The target was the bacterial 50S ribosomal protein L15, a component of the large ribosomal subunit.

Target sequence: MPLHRRLPKRGFTNIFKKYYEIVNVEQLSRCAGIDPVTPEVMKDKGLIKKVGAVKILGVGELKESLSVHAHKFSKSAQAKIEKSGGKAVNL

The binder was a nanobody of 117 residues, starting from: QLQLVESGGGLVQAGGSLRLSCTASGSTDIMGWFRQGPGKEREFVAYIIVNLGTTYYADSVKGRFTISRDNAKNTLYLQMNSLKSEDTAVYYCAALSITDYYIESVWGKGTRVTVSS

Predicted starting complex, target first:
């Protein structure tokens, strides 16, 4: 059943869950040693349930140097990835 | 605080066209349009997923309306063709933005579209 049938008051919160996957920077450590870290890699490592729009948020810390490919990065996520010697690559 | 400003509403004859605009004051992840006709509940019209470009339309407007976005201007458009009297409504822009800490969703004040016979 399409989500849009009943969207009267909250806008797009339910639609967001259909299209966006959230990964926090601390979770990216599971991808250590993989280059590049793509949404497909993130799915294989259990960070996301499906390959879709992936946004990386800055919760936690990351020590590994990773080339992270995602659709969006929060400001703090990009800073933390770069601080560890990695790269935030927008798809 | 994220704000949305709609424009482009007006009076148009049935069969005519109109283009609505909605400018966002900041970054958005999802944008779209809802409408509320006289005596009706607010209903979904269309949305776009900003970073993917994926669009989706209510059945009642499919093939007649086109949603699009100019990323450089943070501006969402709704091109409305083949307008019918049942398209008469206040059209609301809506958006969702995701931060590190919370999801922010906002509504515009609306722009009135009147379709005359």
């Amino acid at each position: 059943m399409p989500l849009h049938r009943r969207l009267p008051k909250r806008g797009f919160t339910n639609i967001f869950k259909k299209y966006y996957e959230i990964v926090n920077v601390e979770q990216l450590s599971r991808c250590a040693g993989i280059d590049p870290v793509t949404p497909e890699v993130m799915k294989d490592k259990g960070l996301i349930k499906k390959v879709g729009a992936v946004k990386i948020l800055g919760v936690g810390e990351l020590k590994e140097s990773l080339s992270v490919h995602a659709h969006k990065f929060s400001k703090s996520a990009q800073a933390k990835i770069e601080k560890s010697g990695g790269k935030a690559v927008n798809l | 605080q994220l704000q949305l400003v709609e424009s482009g509403g007006g009076l148009v004859q049935a069969g005519g066209s109109l283009r609505l605009s909605c400018t966002a004051s900041g970054s958005t992840d999802i944008m779209g349009w809802f409408r509320q006709g006289p005596g009706k509940e607010r209903e979904f019209v269309a949305y776009i997923i900003v970073n993917l470009g994926t669009t989706y339309y209510a059945d009642s407007v499919k093939g007649r309306f086109t949603i699009s976005r100019d990323n450089a201007k943070n501006t969402l458009y709704l091109q409305m063709n083949s307008l019918k009297s049942e398209d008469t409504a206040v059209y609301y822009c809506a958006a969702l933005s995701i931060t590190d800490y919370y999801i922010e969703s906002v509504w515009g004040k609306g722009t009135r579209v009147t379709v005359s016979s």

The site combined a mostly aromatic patch (target F12, I15, F16, Y19 and Y20), a basic pair (K55 and K72) and a polar edge (G58, S74 and S76). Numbering is sequential along each chain and follows no antibody scheme. All structures and effects on binding described here were computed, and none was measured. Each round edited the best design so far, called the reference.

Round 1 made T54→Q in the starting binder, and predicted binding was on par with the reference. Binder T54 had rested against target Y19, whereas the longer glutamine only grazed it. Binder Y56 moved into contact with that ring, perhaps compensating, while binder D29 and N51 lost some packing. The edit was not kept.

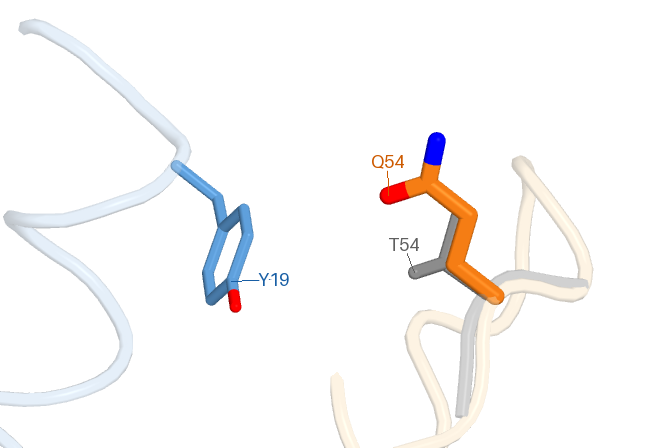
T54→Q near target Y19, with the old binder laid onto the new pose, the old side chain gray, the new one orange and the target blue. Here and below, any dashes link polar atoms that lie close in one sampled model; the text counts only contacts that most of the models share.

Round 2 tried D29→Q, which the modeling suggested loosened binding. Binder D29 had formed salt bridges with target K55 and K72 and a backbone hydrogen bond to Y20. The variant could not be placed reliably, so its contacts were unknown, but glutamine lacks the negative charge that pairs with lysines. D29 stayed.

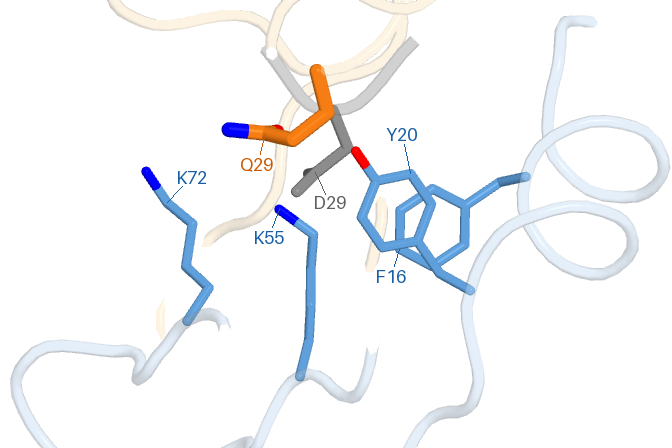
D29→Q beside target F16, Y20, K55 and K72.

In round 3, D100→M seemed unfavorable to predicted binding. Binder D100 had hydrogen-bonded to the backbone of target G58 and to S74 and S76. No dependable pose emerged with methionine. A long, nonpolar side chain may have fitted poorly at this polar edge, and the edit was dropped.

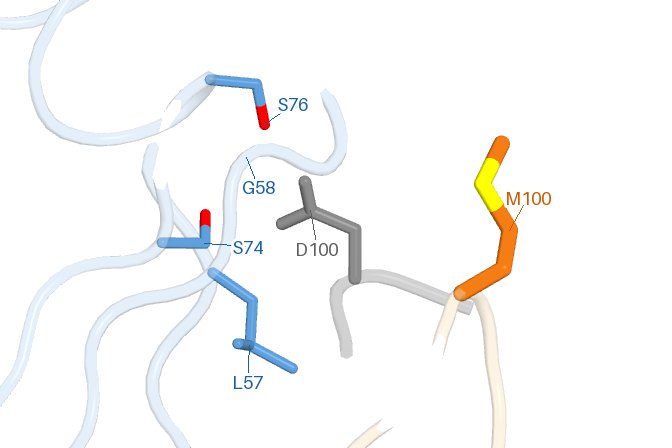
D100→M laid onto the earlier pose, with target L57, G58, S74 and S76.

Bearing I30→R in round 4, the binder was predicted to bind less strongly. Binder I30 had nestled among target F12, I15, F16 and Y20. The variant's placement was uncertain, but burying a charge among those hydrophobic side chains would probably be costly. The reference kept its isoleucine.

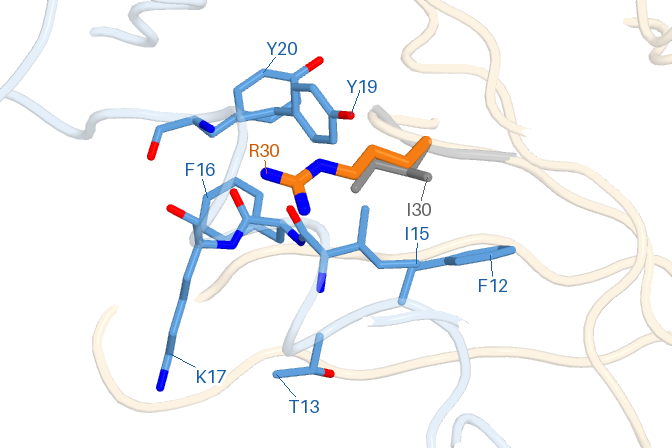
I30→R laid onto the earlier pose, among target residues including F12, I15, F16 and Y20.

Round 5 put D100→G in place, and by the model the binder plausibly bound about the same. The hydrogen bonds to target G58, S74 and S76 disappeared, and glycine only brushed L57 and V59. Packing against target K55 passed from binder I98 to D29. Those hydrogen bonds thus looked dispensable, suggesting that methionine's penalty came from what it added. The reference was unchanged.

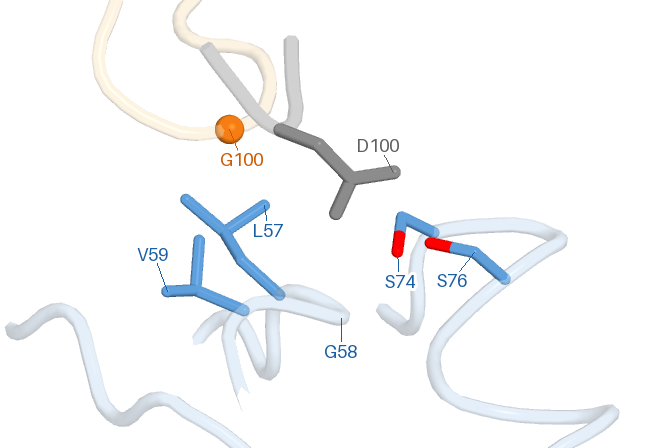
D100→G with target L57, G58, V59, S74 and S76.

With D29→N in round 6, computed binding came out weaker than for the reference. Asparagine is nearly the same shape as aspartate but cannot form its salt bridges to target K55 and K72. Although there was no trustworthy pose to inspect, this pointed to charge more directly than the longer glutamine had. The edit was discarded.

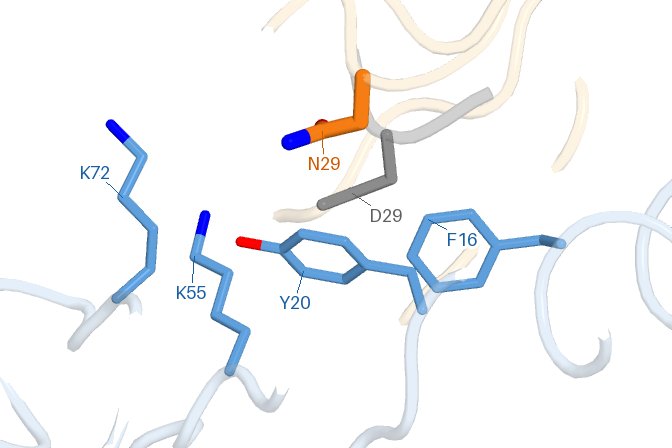
D29→N beside target F16, Y20, K55 and K72.

Round 7 combined D29→G and D100→N, after which predicted binding was worse than that of the reference. The binder gave up both the acid facing the target's lysines and the acid facing its serines, and the model did not settle on a pose. Earlier rounds made position 29 the likelier cause, but this pair could not establish that. Neither edit was kept.

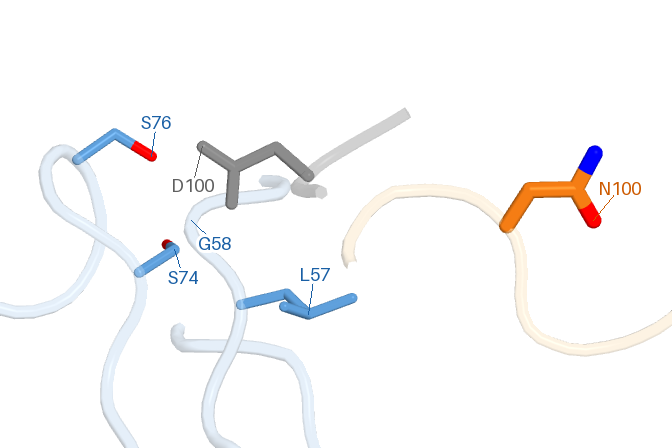
D100→N laid onto the earlier pose, with target L57, G58, S74 and S76.

Round 8 paired S27→R with D29→Y, and the modeling suggested looser binding. Binder S27 had only skimmed target K72, while D29 paired with it and with K55. The new contacts could not be read with confidence. Adding a positive charge and removing a negative one beside these lysines may both have hurt, and both edits were dropped.

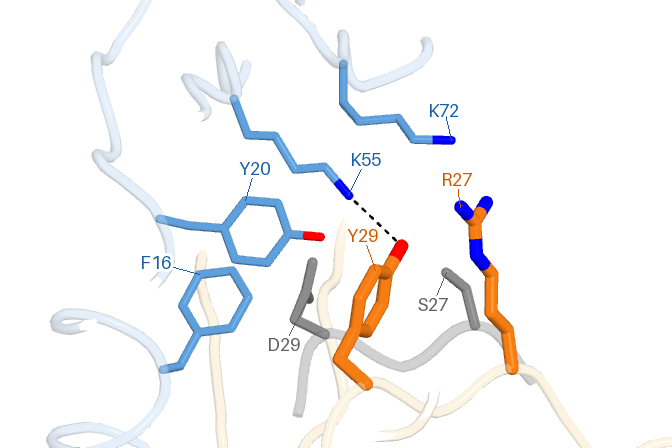
S27→R and D29→Y with target F16, Y20, K55 and K72.

In round 9, I103→F appeared strongly favorable to predicted binding. Binder I103 had touched target F16, and the phenylalanine reached T13 as well. Its broad ring probably covered this helical surface more fully. Elsewhere, binder F44 met target P8, binder Y56 hydrogen-bonded to the backbone of target R5, and packing around the lysines rearranged, so the gain may not have been purely local. This design became the reference.

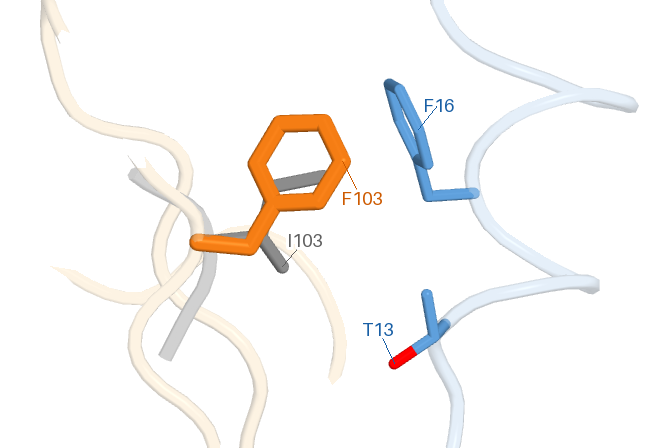
I103→F against target T13 and F16.

Carrying D29→Y and Y101→H in round 10, the binder was expected to bind far less strongly. In the reference, binder D29 bridged target K55 and K72, and binder Y101 lay against target V59. The variant gave no reliable structure. Losing the acid was a likely cause, though the histidine's share was unknown. The reference stood.

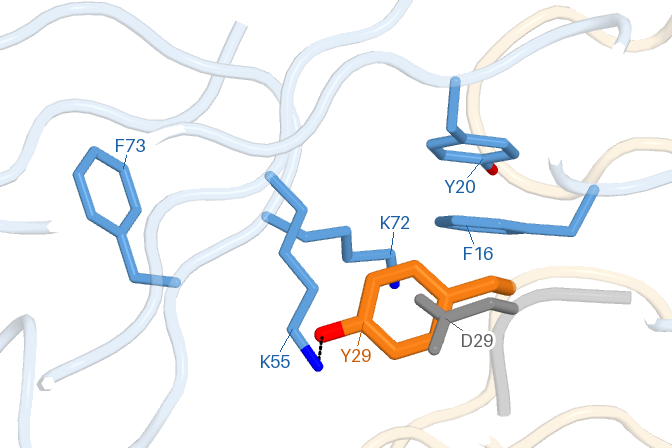
D29→Y with target F16, Y20, K55, K72 and F73.

Round 11 introduced N51→D and T99→D, and in the model the binder plausibly bound better. Binder D51 preserved the asparagine's hydrogen bonds to target Y20 and its packing with Y20, H71 and K72, and added a salt bridge to K72, although binder S27 lost its hydrogen bond to that lysine. Binder D99, like the threonine before it, hardly reached the target. The salt bridge was the more visible explanation, but neither edit was tested alone. Both joined F103 in the reference.

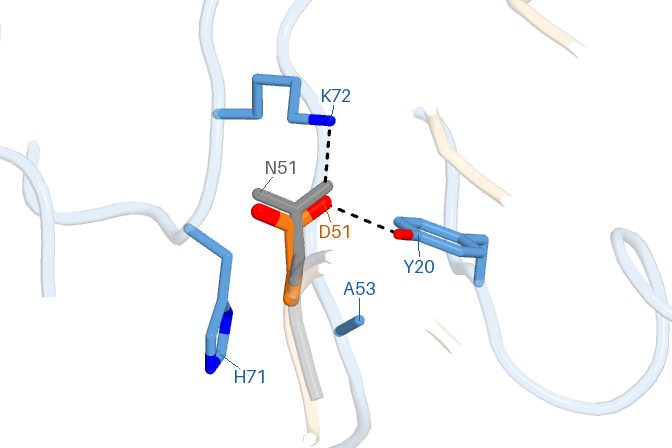
N51→D with target Y20, A53, H71 and K72.

With L52→I and I98→T in round 12, computed binding came out about equal to the reference. Binder I52 still touched target A53 but no longer Y19. Binder T98 retained the contact with target F16 and the backbone hydrogen bond to K55, and added a side-chain hydrogen bond to that lysine. Binder D51 meanwhile lost its backbone bond to target Y20. Gains and losses may have canceled, and neither edit was carried forward.

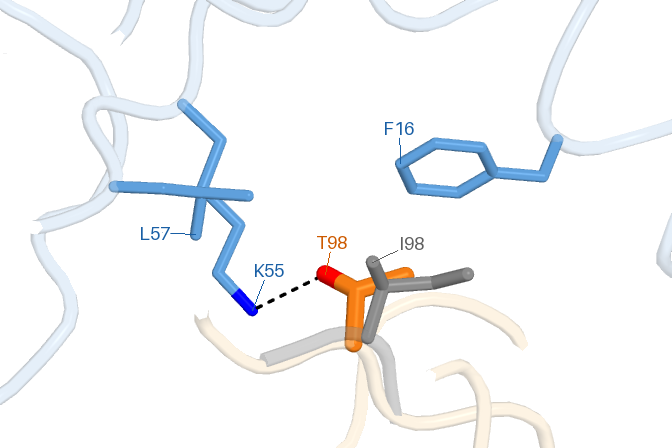
I98→T with target F16, K55 and L57.

Round 13 tested D29→G alone, and predicted binding was far worse than that of the reference. Glycine preserved the backbone hydrogen bond to target Y20 but lost the salt bridges to K55 and K72 and the packing against F16, Y20 and K55. Neighboring binder T28 also lost its backbone bond to target K72. The aspartate side chain evidently supplied much of this position's value, and it was retained.

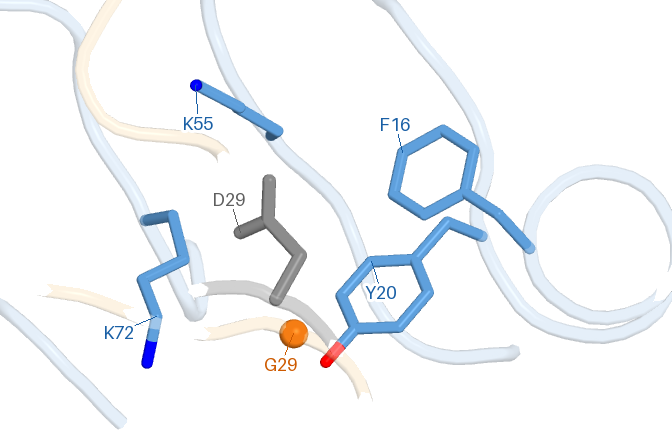
D29→G beside target F16, Y20, K55 and K72.

Round 14 made D29→A and D100→F, and the modeled complex suggested much looser binding. Binder A29 kept the packing with target F16 and Y20 and the backbone hydrogen bond, but no longer engaged the lysines. Binder F100 leaned on target S76 in place of the aspartate's hydrogen bonds. Lost charge at 29 and added bulk at 100 both echoed earlier rounds, though their effects were inseparable here. Both edits were dropped.

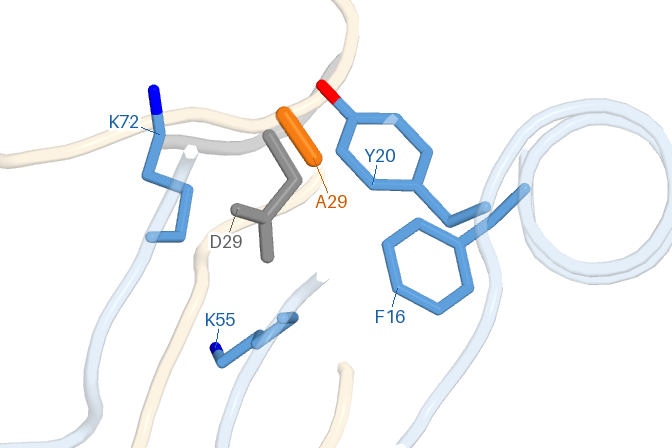
D29→A beside target F16, Y20, K55 and K72.

In round 15, I49→K with I98→E seemed highly unfavorable to predicted binding. Binder I49 had lain against target Y19 and Y20, and binder I98 against target F16. Both edits put charges beside aromatic rings, but without a credible pose the contacts could not show which was responsible. The reference remained as it was.

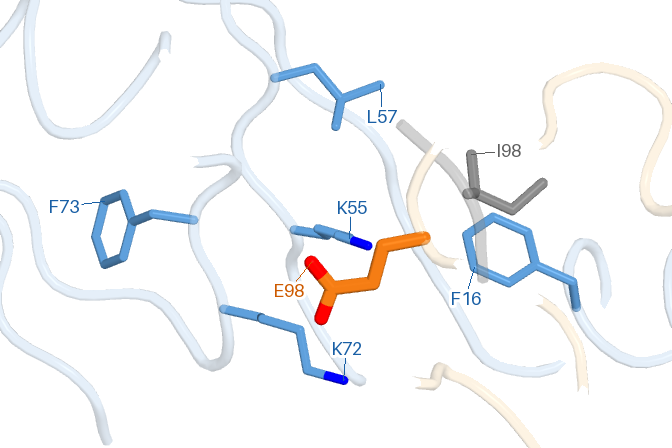
I98→E laid onto the earlier pose, with target F16, K55, L57, K72 and F73.

Bearing I98→R in round 16, the binder was predicted to bind more strongly. Arginine kept the contact with target F16 and the backbone hydrogen bond to K55, and extended to I22 and L57. Binder F103 also showed renewed packing with target T13 and F16. No salt bridge appeared, so the benefit probably came from the reach of the long side chain, despite its positive charge near a lysine. R98 entered the reference.

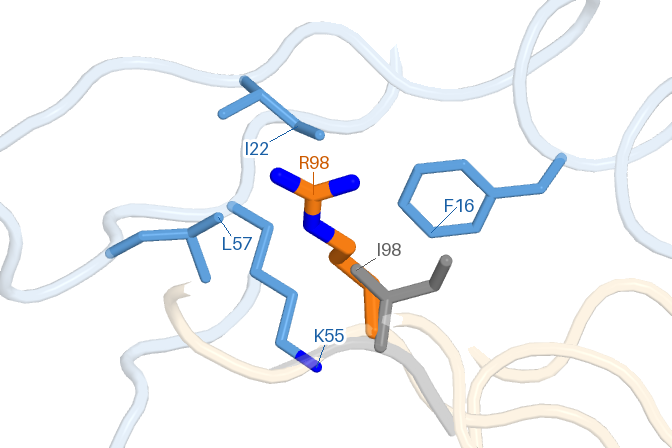
I98→R with target F16, I22, K55 and L57.

Round 17 put D51→S and R98→I in place, and by the model the binder plausibly bound worse. Binder S51 held on to target Y20 but lost the K72 salt bridge and the packing with H71 and K72. Binder I98 fell short of target I22 and L57. Since that reversal undid the previous gain, the serine's own cost was unclear. Neither edit was kept.

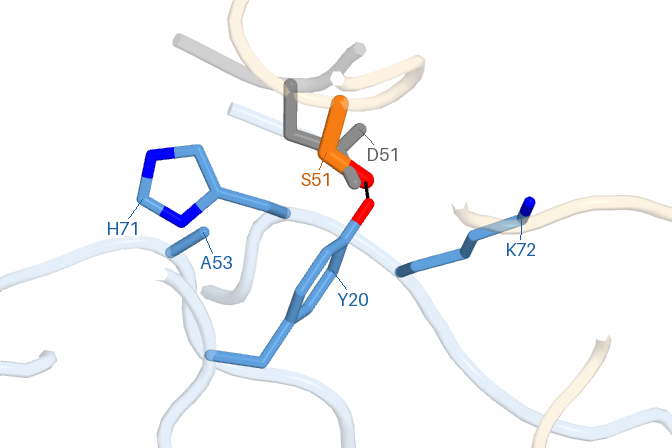
D51→S with target Y20, A53, H71 and K72.

With D51→N and Y101→D in round 18, computed binding came out far weaker than for the reference. The pose shifted: binder D101 left target V59 for hydrogen bonds with G58, S74 and S76, the partners of binder D100 in the reference. Binder N51 now scarcely met target Y20 and K72, and binder D29 lost its hold on Y20. Asparagine at 51 had sat well in earlier designs, so the new acid may have pulled the binder out of register, though this was not isolated. The pair was discarded.

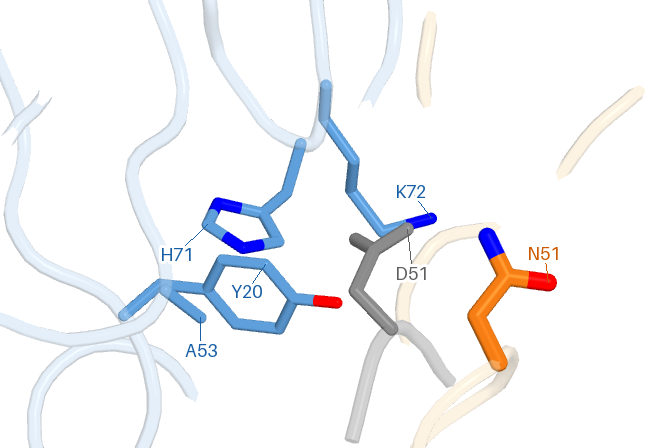
D51→N with target Y20, A53, H71 and K72.

Round 19 tried D29→F, after which predicted binding was far worse than that of the reference. The ring lay against target F16, K55 and K72, but the salt bridges and the backbone hydrogen bond to Y20 were gone. The binder shifted, and its R98 lost touch with target I22 and L57. Aromatic packing apparently could not replace the charge pairing, and the edit was dropped.

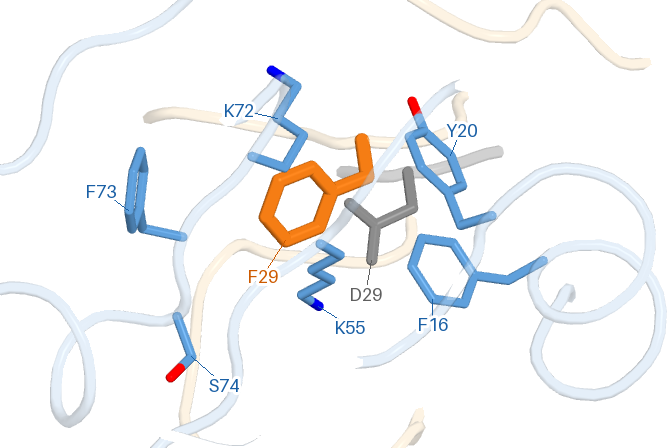
D29→F among target residues including F16, Y20, K55 and K72.

The best design overall was the one from round 16, carrying N51→D, I98→R, T99→D and I103→F. It was predicted to bind far better than the starting nanobody, and its interface was modeled with confidence.

Final sequence: QLQLVESGGGLVQAGGSLRLSCTASGSTDIMGWFRQGPGKEREFVAYIIVDLGTTYYADSVKGRFTISRDNAKNTLYLQMNSLKSEDTAVYYCAALSRDDYYFESVWGKGTRVTVSS

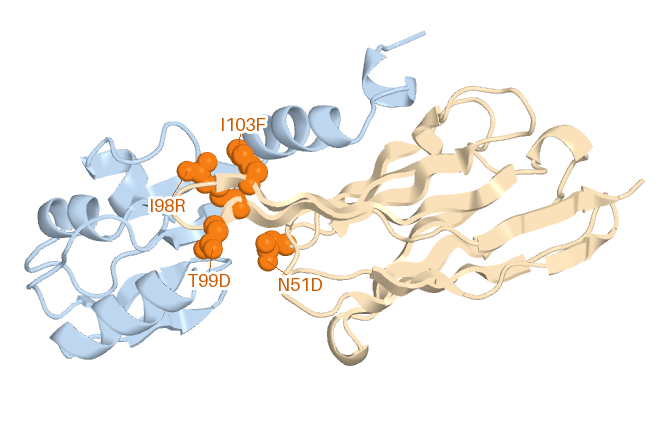
The whole final complex, with the target pale blue, the binder pale orange and the side chains that differ from the start as orange spheres.

Taken together, the predictions favored a binder that met the target's lysines with acids and its aromatic patch with hydrophobic side chains. The clearest preference was for aspartate at binder position 29, bridging target K55 and K72; every variant that replaced it fared worse, even with the similarly shaped asparagine. Aspartate at 51 offered a further salt bridge to target K72, although its benefit was seen only alongside binder D99.

On the hydrophobic side, binder I30, I49 and L96 covered the surface formed by target F12, I15, F16, Y19 and Y20. The models preferred an aromatic ring at binder 103, against target T13 and F16, and the long arginine at 98, reaching target I22 and L57. Binder positions 54 and 100 looked more forgiving, accepting glutamine and glycine respectively with little predicted change.

The predictions argued against removing the acid at binder 29, placing arginine at 30 or putting a bulky nonpolar side chain at 100. On the weaker evidence of paired edits, they also disfavored lysine at 49 together with glutamate at 98, and an acid at 101 together with loss of the one at 51.